The target is a DUF4265 domain-containing protein from Actinomycetaceae.

Target sequence: MSKKSGRDERDARDVTTAAGLYEVLVADYHAQAQPDGVHYRFEVVWRSESDKQEMIASYANVPGLGDVLYVAASLVESPTEARTRDVLERIGEFLDGDAVMSGGYLQLRICLPMAGLTVETLRARLRNLAGAATSIRREFADDDETGTLTFGY

Starting minibinder sequence: GLPPPFTVDFSPVRTPEQFAEGLRGAFAWLKEFSKGDPALARRVAEADRFARENAGLAATPEGFREYRRAVSRRLYRLEYESQRSGQARLAAQ

The predicted pose of the binder on its target:
């Protein structure tokens, strides 16, 4: 590790405000503001542009929690009742995230309090959410071909 | 420190024997990796047991397709869970 003169490489950008958070999402994830003026869309890309997870974010104030970022990862478009039930049971096995229906999509959503938030925590939480959603999508895909998996990180 | 990540490619796998070989490698790595995370260790053991108890499905081509699909779903869960475990342990170091 570099000595003290090499500087701590922690990301110092401020994500505790809506403006700062938005700037990081745009800079790092190429987030695009939606026409409703409320939502931002972005993607977490794994190995290639064909291996990505669609995400949507919005800012809110929640009584008791303060300012938060809601982030959702899209799972299934227009699911059947049976598919919805199966996915809900699977979501219950995760430690993080709630099932939400929005805009015809079944989504996995987290609520991320902004007070004390760092870029490192934001990045980790986005990666975990996107990973969970991608795992669910792969699990419920109608494809009997197993591809490449990477375990461990 | 943490062991390096493990990548396995099932794309060229066509036979139950090839699939079983890939599973042995994956589960061997996962069992060792999960020693640092008891919840992950339980999930690894559950998936391994499922794969062993249902291996008889691979006796026919149709059964193998179903077996591969069922086991692969569990492997994708473990991919996510192992990555989450690894990231959490790296952050704690």
């Amino acid at each position: 590790m570099s000595k003290k003169s090499g500087r701590d490489e922690r990301d110092a950008r401020d994500v505790t405000t809506a403006a700062g958070l938005y700037e990081v999402l745009v800079a790092d994830y190429h987030a695009q503001a939606q026409p409703d003026g409320v939502h931002y869309r972005f993607e977490v890309v794994w190995r290639s542009e064909s291996d990505k997870q669609e995400m949507i974010a919005s800012y809110a104030n929640v009584p008791g929690l303060g300012d938060v970022l809601y982030v959702a990862a899209s799972l299934v478009e227009s699911p059947t009742e049976a598919r919805t039930r199966d996915v809900l049971e699977r979501i219950g096995e995760f430690l993080d995230g709630d099932a939400v229906m929005s805009g015809g999509y079944l989504q996995l959503r987290i609520c991320l309090p902004m007070a004390g938030l760092t870029v490192e925590t934001l990045r980790a939480r986005l990666r975990n959410l996107a990973g969970a959603a991608t795992s669910i999508r792969r699990e419920f895909a109608d494809d009997d071909e197993t591809g490449t998996l990477t375990f461990g990180y | 420190g943490l062991p390096p990540p493990f990548t396995v490619d099932f794309s060229p796998v066509r036979t139950p024997e090839q699939f079983a070989e890939g599973l042995r490698g994956a589960f061997a790595w996962l069992k060792e990796f999960s020693k640092g995370d008891p919840a992950l260790a339980r999930r690894v053991a559950e998936a391994d047991r499922f794969a062993r108890e249902n291996a008889g499905l691979a006796a026919t081509p149709e059964g193998f397709r179903e077996y591969r699909r069922a086991v692969s779903r569990r492997l994708y869960r473990l991919e996510y869970e192992s990555q989450r475990s690894g990231q959490a342990r790296l952050a704690a170091q």

Every structure and every effect on binding described here is computed, not measured.

## Variant 1: Q87E

Gln87, in the binder's third helix, rests against the target's Arg127. What happens when Q87E gives it a negative charge?

Prediction: The variant ranks about level with the starting design, which remains the reference, the design to beat. Glu87 forms a salt bridge with Arg127, but the binder's Arg84 also comes near that arginine, and the repulsion may cancel the gain.

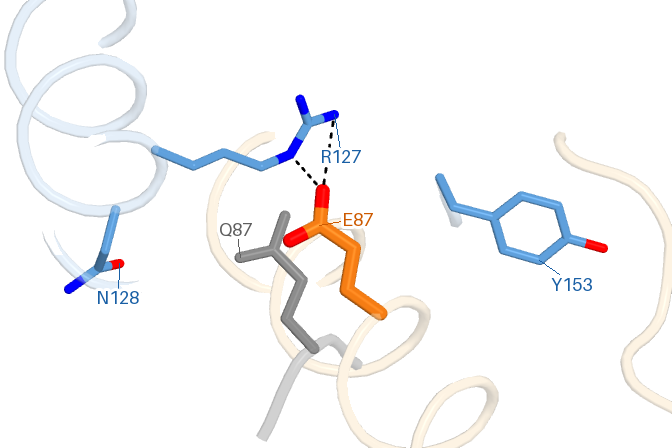
Q87E near target Arg127, Asn128 and Tyr153, with the old side chain gray, the new one orange and target residues blue. These views use one predicted model apiece and draw its polar contacts as dashes; the discussion ignores those that don't recur across predictions.

## Variant 2: D9E + R73I

Asp9, on the binder's strand, hydrogen-bonds to target Thr148. Arg73, in the third helix, lies against target Glu139 and hydrogen-bonds to its backbone. How does D9E + R73I fare?

Prediction: The calculation strongly disfavors the pair and finds no reliable bound arrangement. A longer acid may fit Thr148 poorly, and isoleucine has no side-chain hydrogen-bond donor, but either swap could be responsible.

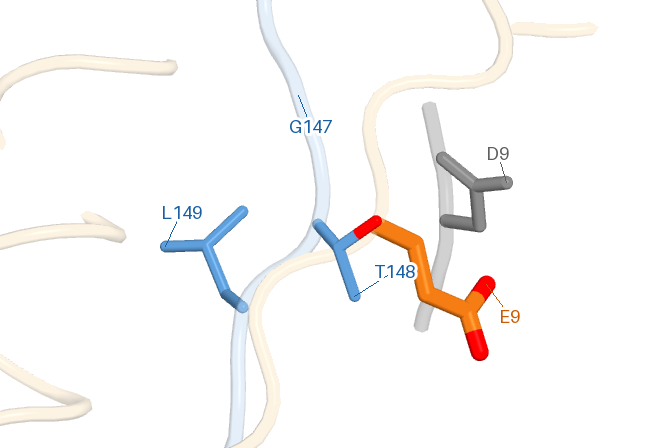
D9E laid onto the reference pose, beside target Gly147, Thr148 and Leu149.

## Variant 3: Q83W

Gln83, in the third helix, hydrogen-bonds to the backbone of target Thr150 and touches Tyr153. What does a large aromatic ring do here?

Prediction: Q83W is predicted to bind far more tightly and becomes the reference. Trp83 gives up the hydrogen bond but contacts target Trp46, Arg47, Arg127, Asn128 and Tyr153, while the binder's Glu79 now also meets Arg47. The broad indole probably fills space that glutamine left open, and it suits both aromatic and arginine neighbors.

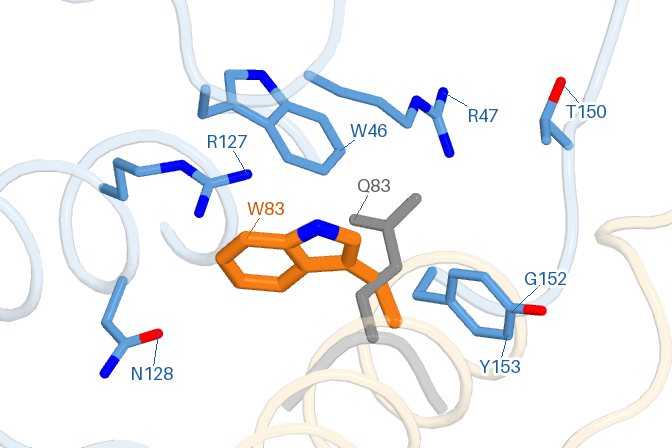
Q83W among target Trp46, Arg47, Arg127, Asn128, Thr150, Gly152 and Tyr153.

## Variant 4: F10Y + Y80F

Phe10, just past the binder's strand, nestles against target Thr146 and Leu149. The binder's Tyr80 covers target Leu95, Gly131, Ala132 and Ser135 and hydrogen-bonds to the Asn128 backbone. What if F10Y + Y80F adds a hydroxyl to one ring and removes it from the other?

Prediction: The variant ranks much lower, with no dependable model of the complex. Tyr10 may push a polar group into a snug site, or Phe80 may miss the hydrogen bond; the pair cannot separate these possibilities.

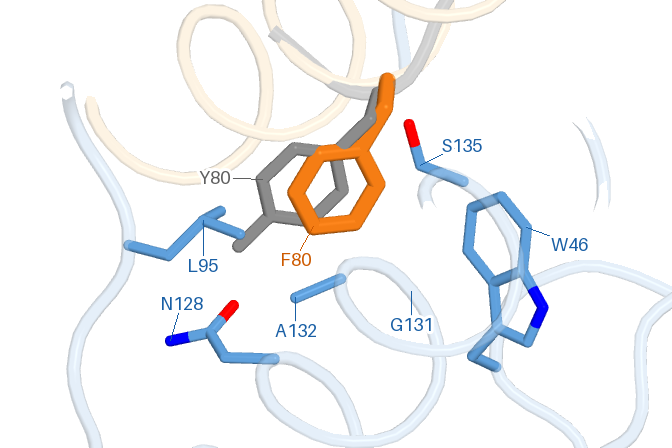
Y80F laid onto the reference pose, with target Trp46, Leu95, Asn128, Gly131, Ala132 and Ser135.

## Variant 5: R68E + E81A

In the binder's third helix, Arg68 hydrogen-bonds to the side chain and backbone of target Thr146, and Glu81 pairs with target Arg90. What follows from R68E + E81A?

Prediction: These swaps are predicted to be severely damaging, leaving the binder's placement uncertain. Glu68 would bring negative charge toward a target loop that already holds Asp143 and Glu145, and Ala81 cannot reach Arg90. Both may contribute.

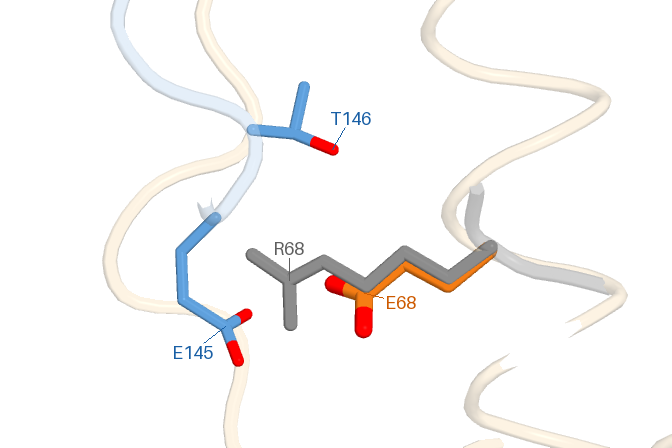
R68E laid onto the reference pose, near target Glu145 and Thr146.

## Variant 6: Q87E + A91E

In the current reference, the binder's Gln87 hydrogen-bonds to target Arg127, while Ala91, a turn further along, has no lasting target contact. How does Q87E + A91E compare?

Prediction: Binding is predicted to be much weaker. Glu87 again pairs with Arg127 and Glu91 finds no steady partner, while the binder's Leu2 and Pro3 lose their backbone hydrogen bonds to target Tyr153. Q87E alone was neutral earlier, which casts suspicion on A91E, but that was before Trp83 arrived.

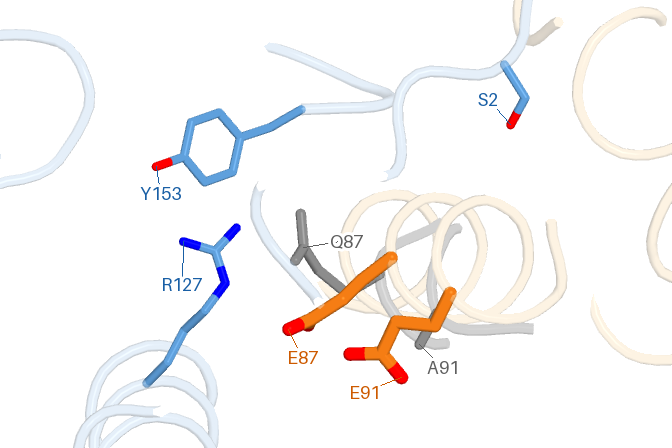
Q87E + A91E with target Ser2, Arg127 and Tyr153.

## Variant 7: R68M + R73L

The binder's Arg68 and Arg73 hydrogen-bond to target Thr146 and Glu139, respectively. What is the effect of making both hydrophobic with R68M + R73L?

Prediction: The variant falls far down the ranking, and no convincing complex emerges. Removing these positive charges probably suits this acidic stretch of the target poorly, although neither arginine is tested alone.

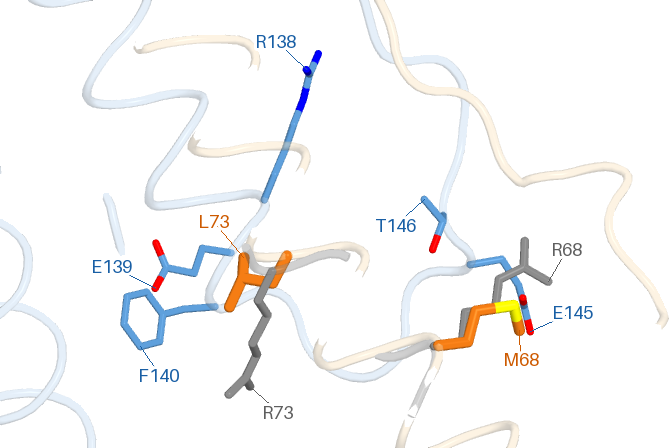
R68M + R73L laid onto the reference pose, with target Arg138, Glu139, Phe140, Glu145 and Thr146.

## Variant 8: L90R

Leu90, near the end of the binder's third helix, leans on target Tyr153. How does arginine do in its place?

Prediction: L90R is disfavored by the calculation. The new arginine only grazes target Gly152, and the binder's Leu2 and Pro3 lose their hold on Tyr153. Leucine's compact, nonpolar surface seems to help seat that ring between the helix and the binder's N-terminal loop.

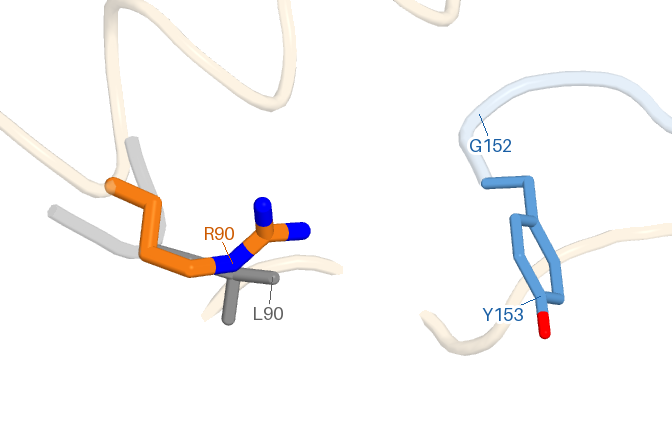
L90R beside target Gly152 and Tyr153.

## Variant 9: L2V + E81D

The binder's Leu2 holds target Tyr153 through packing and a backbone hydrogen bond, and Glu81 forms a salt bridge with target Arg90. What comes of shortening both with L2V + E81D?

Prediction: The calculation disfavors this variant by a wide margin. Val2 still touches Tyr153 but loses the hydrogen bond, and Asp81 has no stable target contact. Reach plausibly matters, though the loss cannot be divided between the swaps.

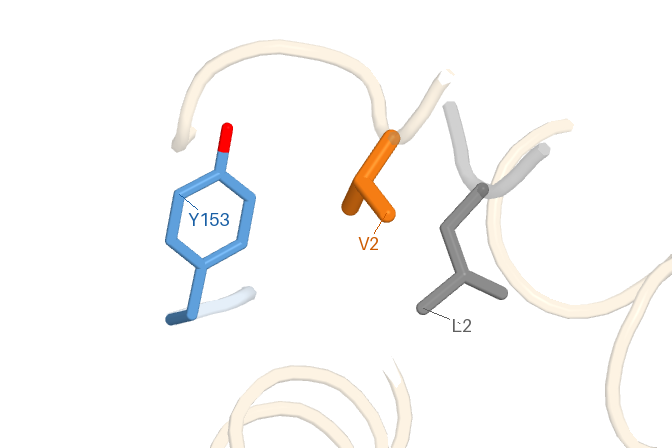
L2V beside target Tyr153.

## Variant 10: L30F + L78R

Leu30, in the binder's first helix, presses on target Phe151, which Leu78 in the third helix just brushes. Where does L30F + L78R rank?

Prediction: It ranks far below the reference, without a trustworthy binding pose. Extra bulk may crowd Phe151, or a charge may disturb its nonpolar surroundings.

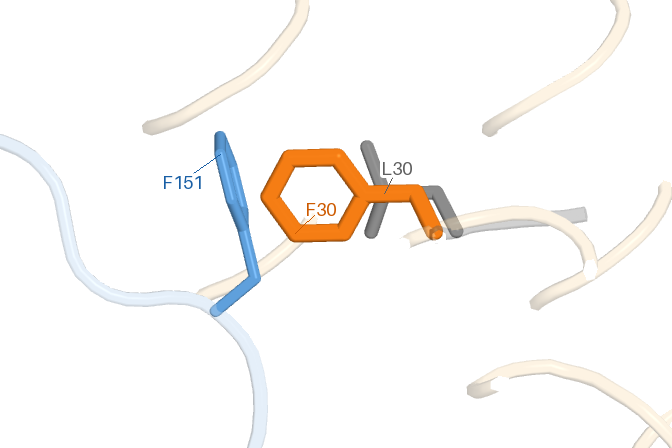
L30F laid onto the reference pose, next to target Phe151.

## Variant 11: V8A

Val8 pairs the binder's strand with target Leu149 through backbone hydrogen bonding. Does the size of its side chain matter?

Prediction: V8A is predicted to be very damaging. The backbone pairing survives, so the local contacts do not explain the drop. Further away, the binder's Arg73 and Arg77 lose interactions with target Glu139, while Arg69 and Arg77 gain salt bridges to target Asp143 and Glu93. Valine favors strands more than alanine does, and its bulk may help keep the binder in shape.

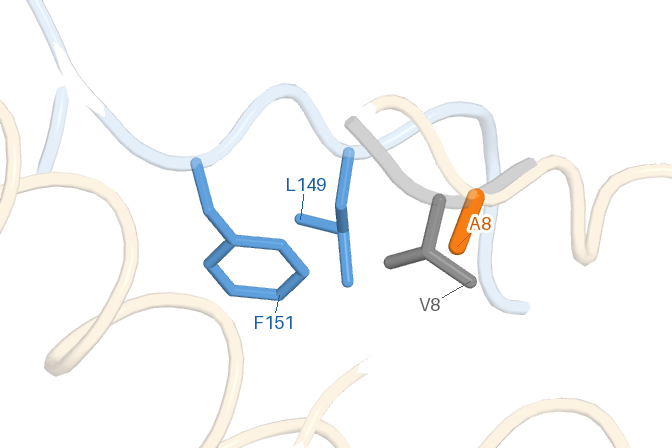
V8A with target Leu149 and Phe151.

## Variant 12: E79V + L90V

The binder's Glu79 forms salt bridges with target Arg47 and Arg138, lies along Leu149 through Phe151, and hydrogen-bonds to the Thr150 backbone. The binder's Leu90 contacts target Tyr153. What does E79V + L90V do?

Prediction: The pair is heavily disfavored, and the binder has no well-defined position. Valine cannot supply Glu79's polar network, a likely cost, but Val90 also has less reach, and both valines are poor helix formers.

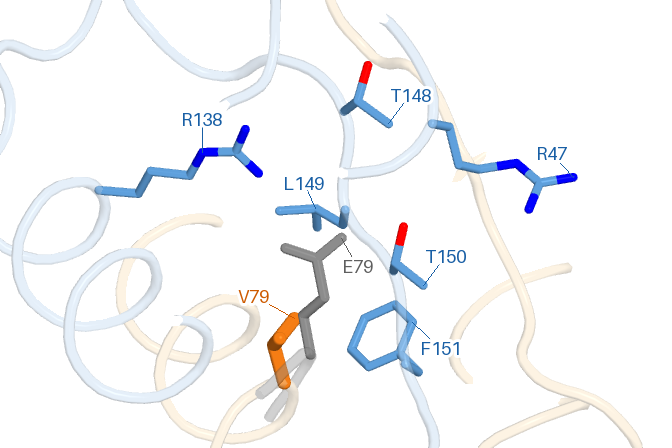
E79V with target Arg47, Arg138, Thr148, Leu149, Thr150 and Phe151.

## Variant 13: W29F

Trp29, in the binder's first helix, sits against target Phe151 and Gly152. How does a smaller aromatic ring perform?

Prediction: W29F is expected to bind much more weakly. Phe29 touches the same residues, yet the binder's Pro3 loses its hydrogen bond to target Tyr153, and Ser82 no longer contacts Phe151. The larger indole may brace the binder around the end of the target's strand.

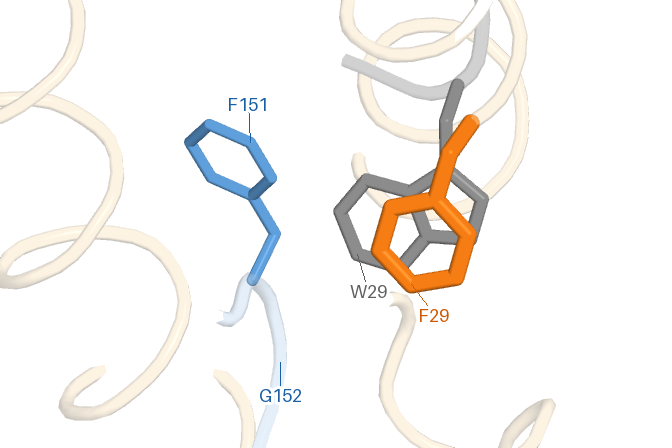
W29F against target Phe151 and Gly152.

## Variant 14: L2A + Y76M

The binder's Leu2 contacts target Tyr153. Tyr76, in the third helix, lies on target Arg138 and Leu149 and hydrogen-bonds to Ser135 and the Gly147 backbone. What results from L2A + Y76M?

Prediction: The variant ranks lower. Ala2 loses touch with the target, and the binder's Pro3 and Trp83 also let go of Tyr153. Met76 contacts target Arg138 and Thr146 but makes neither of tyrosine's hydrogen bonds. Loosening at either site could account for the decline.

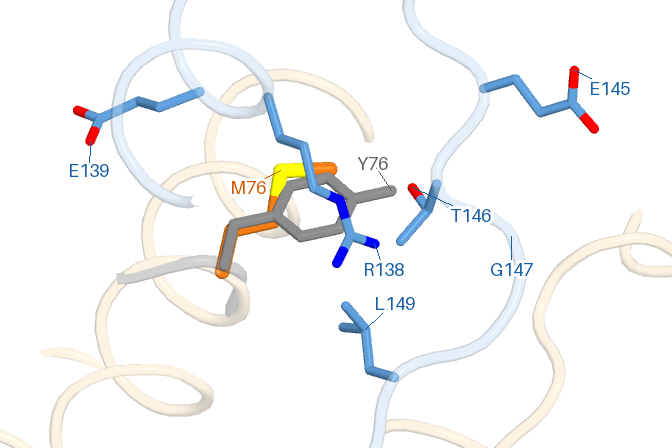
Y76M with target Arg138, Glu139, Glu145, Thr146, Gly147 and Leu149.

## Variant 15: P4E + E81Y

Pro4, in the binder's N-terminal loop, only skims target Tyr153, while Glu81 has its salt bridge with target Arg90. How does P4E + E81Y fare?

Prediction: The pair is predicted to be advantageous and becomes the reference. Glu4 remains marginal at the interface, whereas Tyr81 hydrogen-bonds to both Arg90 and Glu93 of the target. The binder's Arg73 loses its hydrogen bond to target Glu139, so that bond appears dispensable. Tyrosine's long reach and a hydroxyl that can both donate and accept may explain the gain, though a contribution from P4E cannot be excluded.

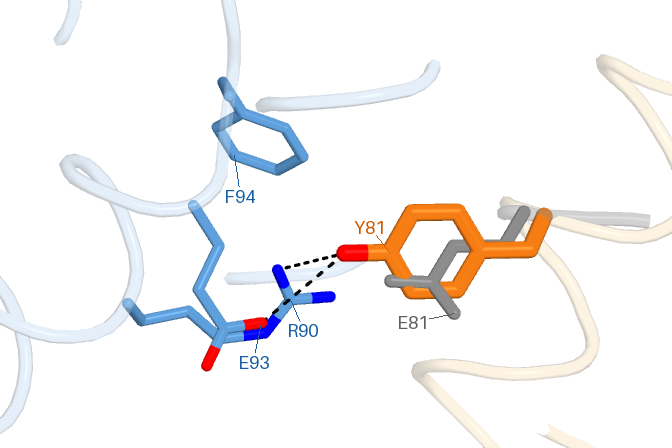
E81Y with target Arg90, Glu93 and Phe94.

## What the predictions favor

The best design overall carries P4E + E81Y + Q83W. It ranks far above the start, and its interface is modelled with confidence.

Final sequence: GLPEPFTVDFSPVRTPEQFAEGLRGAFAWLKEFSKGDPALARRVAEADRFARENAGLAATPEGFREYRRAVSRRLYRLEYYSWRSGQARLAAQ

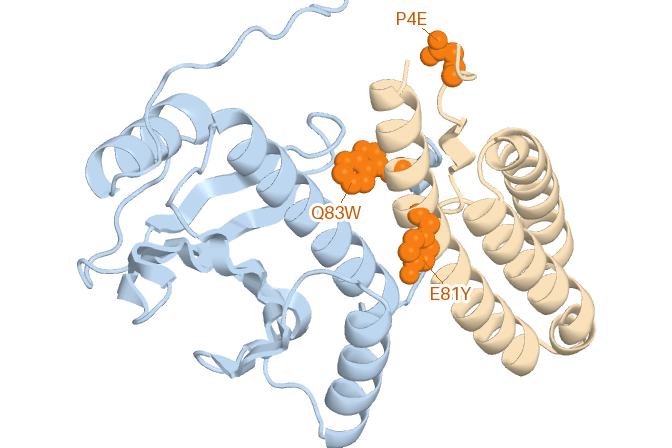
The final complex, with the target pale blue, the binder pale orange and side chains that differ from the start as orange spheres.

The predictions favor a binder that pairs its strand with the target's C-terminal strand, from Gly147 to Phe151, and encloses Phe151 and Tyr153 with well-fitting hydrophobic side chains. Single swaps give the clearest support: the binder does best with valine at 8, tryptophan at 29, leucine at 90 and, above all, tryptophan at 83, facing target Trp46, Arg47 and Arg127.

Evidence from paired swaps is less certain. It favors keeping the binder's Leu2, Phe10 and Leu30 for packing, Tyr76 and Tyr80 against the target's helix, Glu79 between target Arg47 and Arg138, and Arg68 and Arg73 toward the acidic stretch. Position 81 appears to suit a long hydrogen-bonding side chain that reaches target Arg90 and Glu93.

The calculations argue against shrinking well-packed side chains, putting arginine at binder position 90, or replacing charged interface residues with nonpolar ones. An added salt bridge, as at binder position 87, does not by itself bring a predicted gain.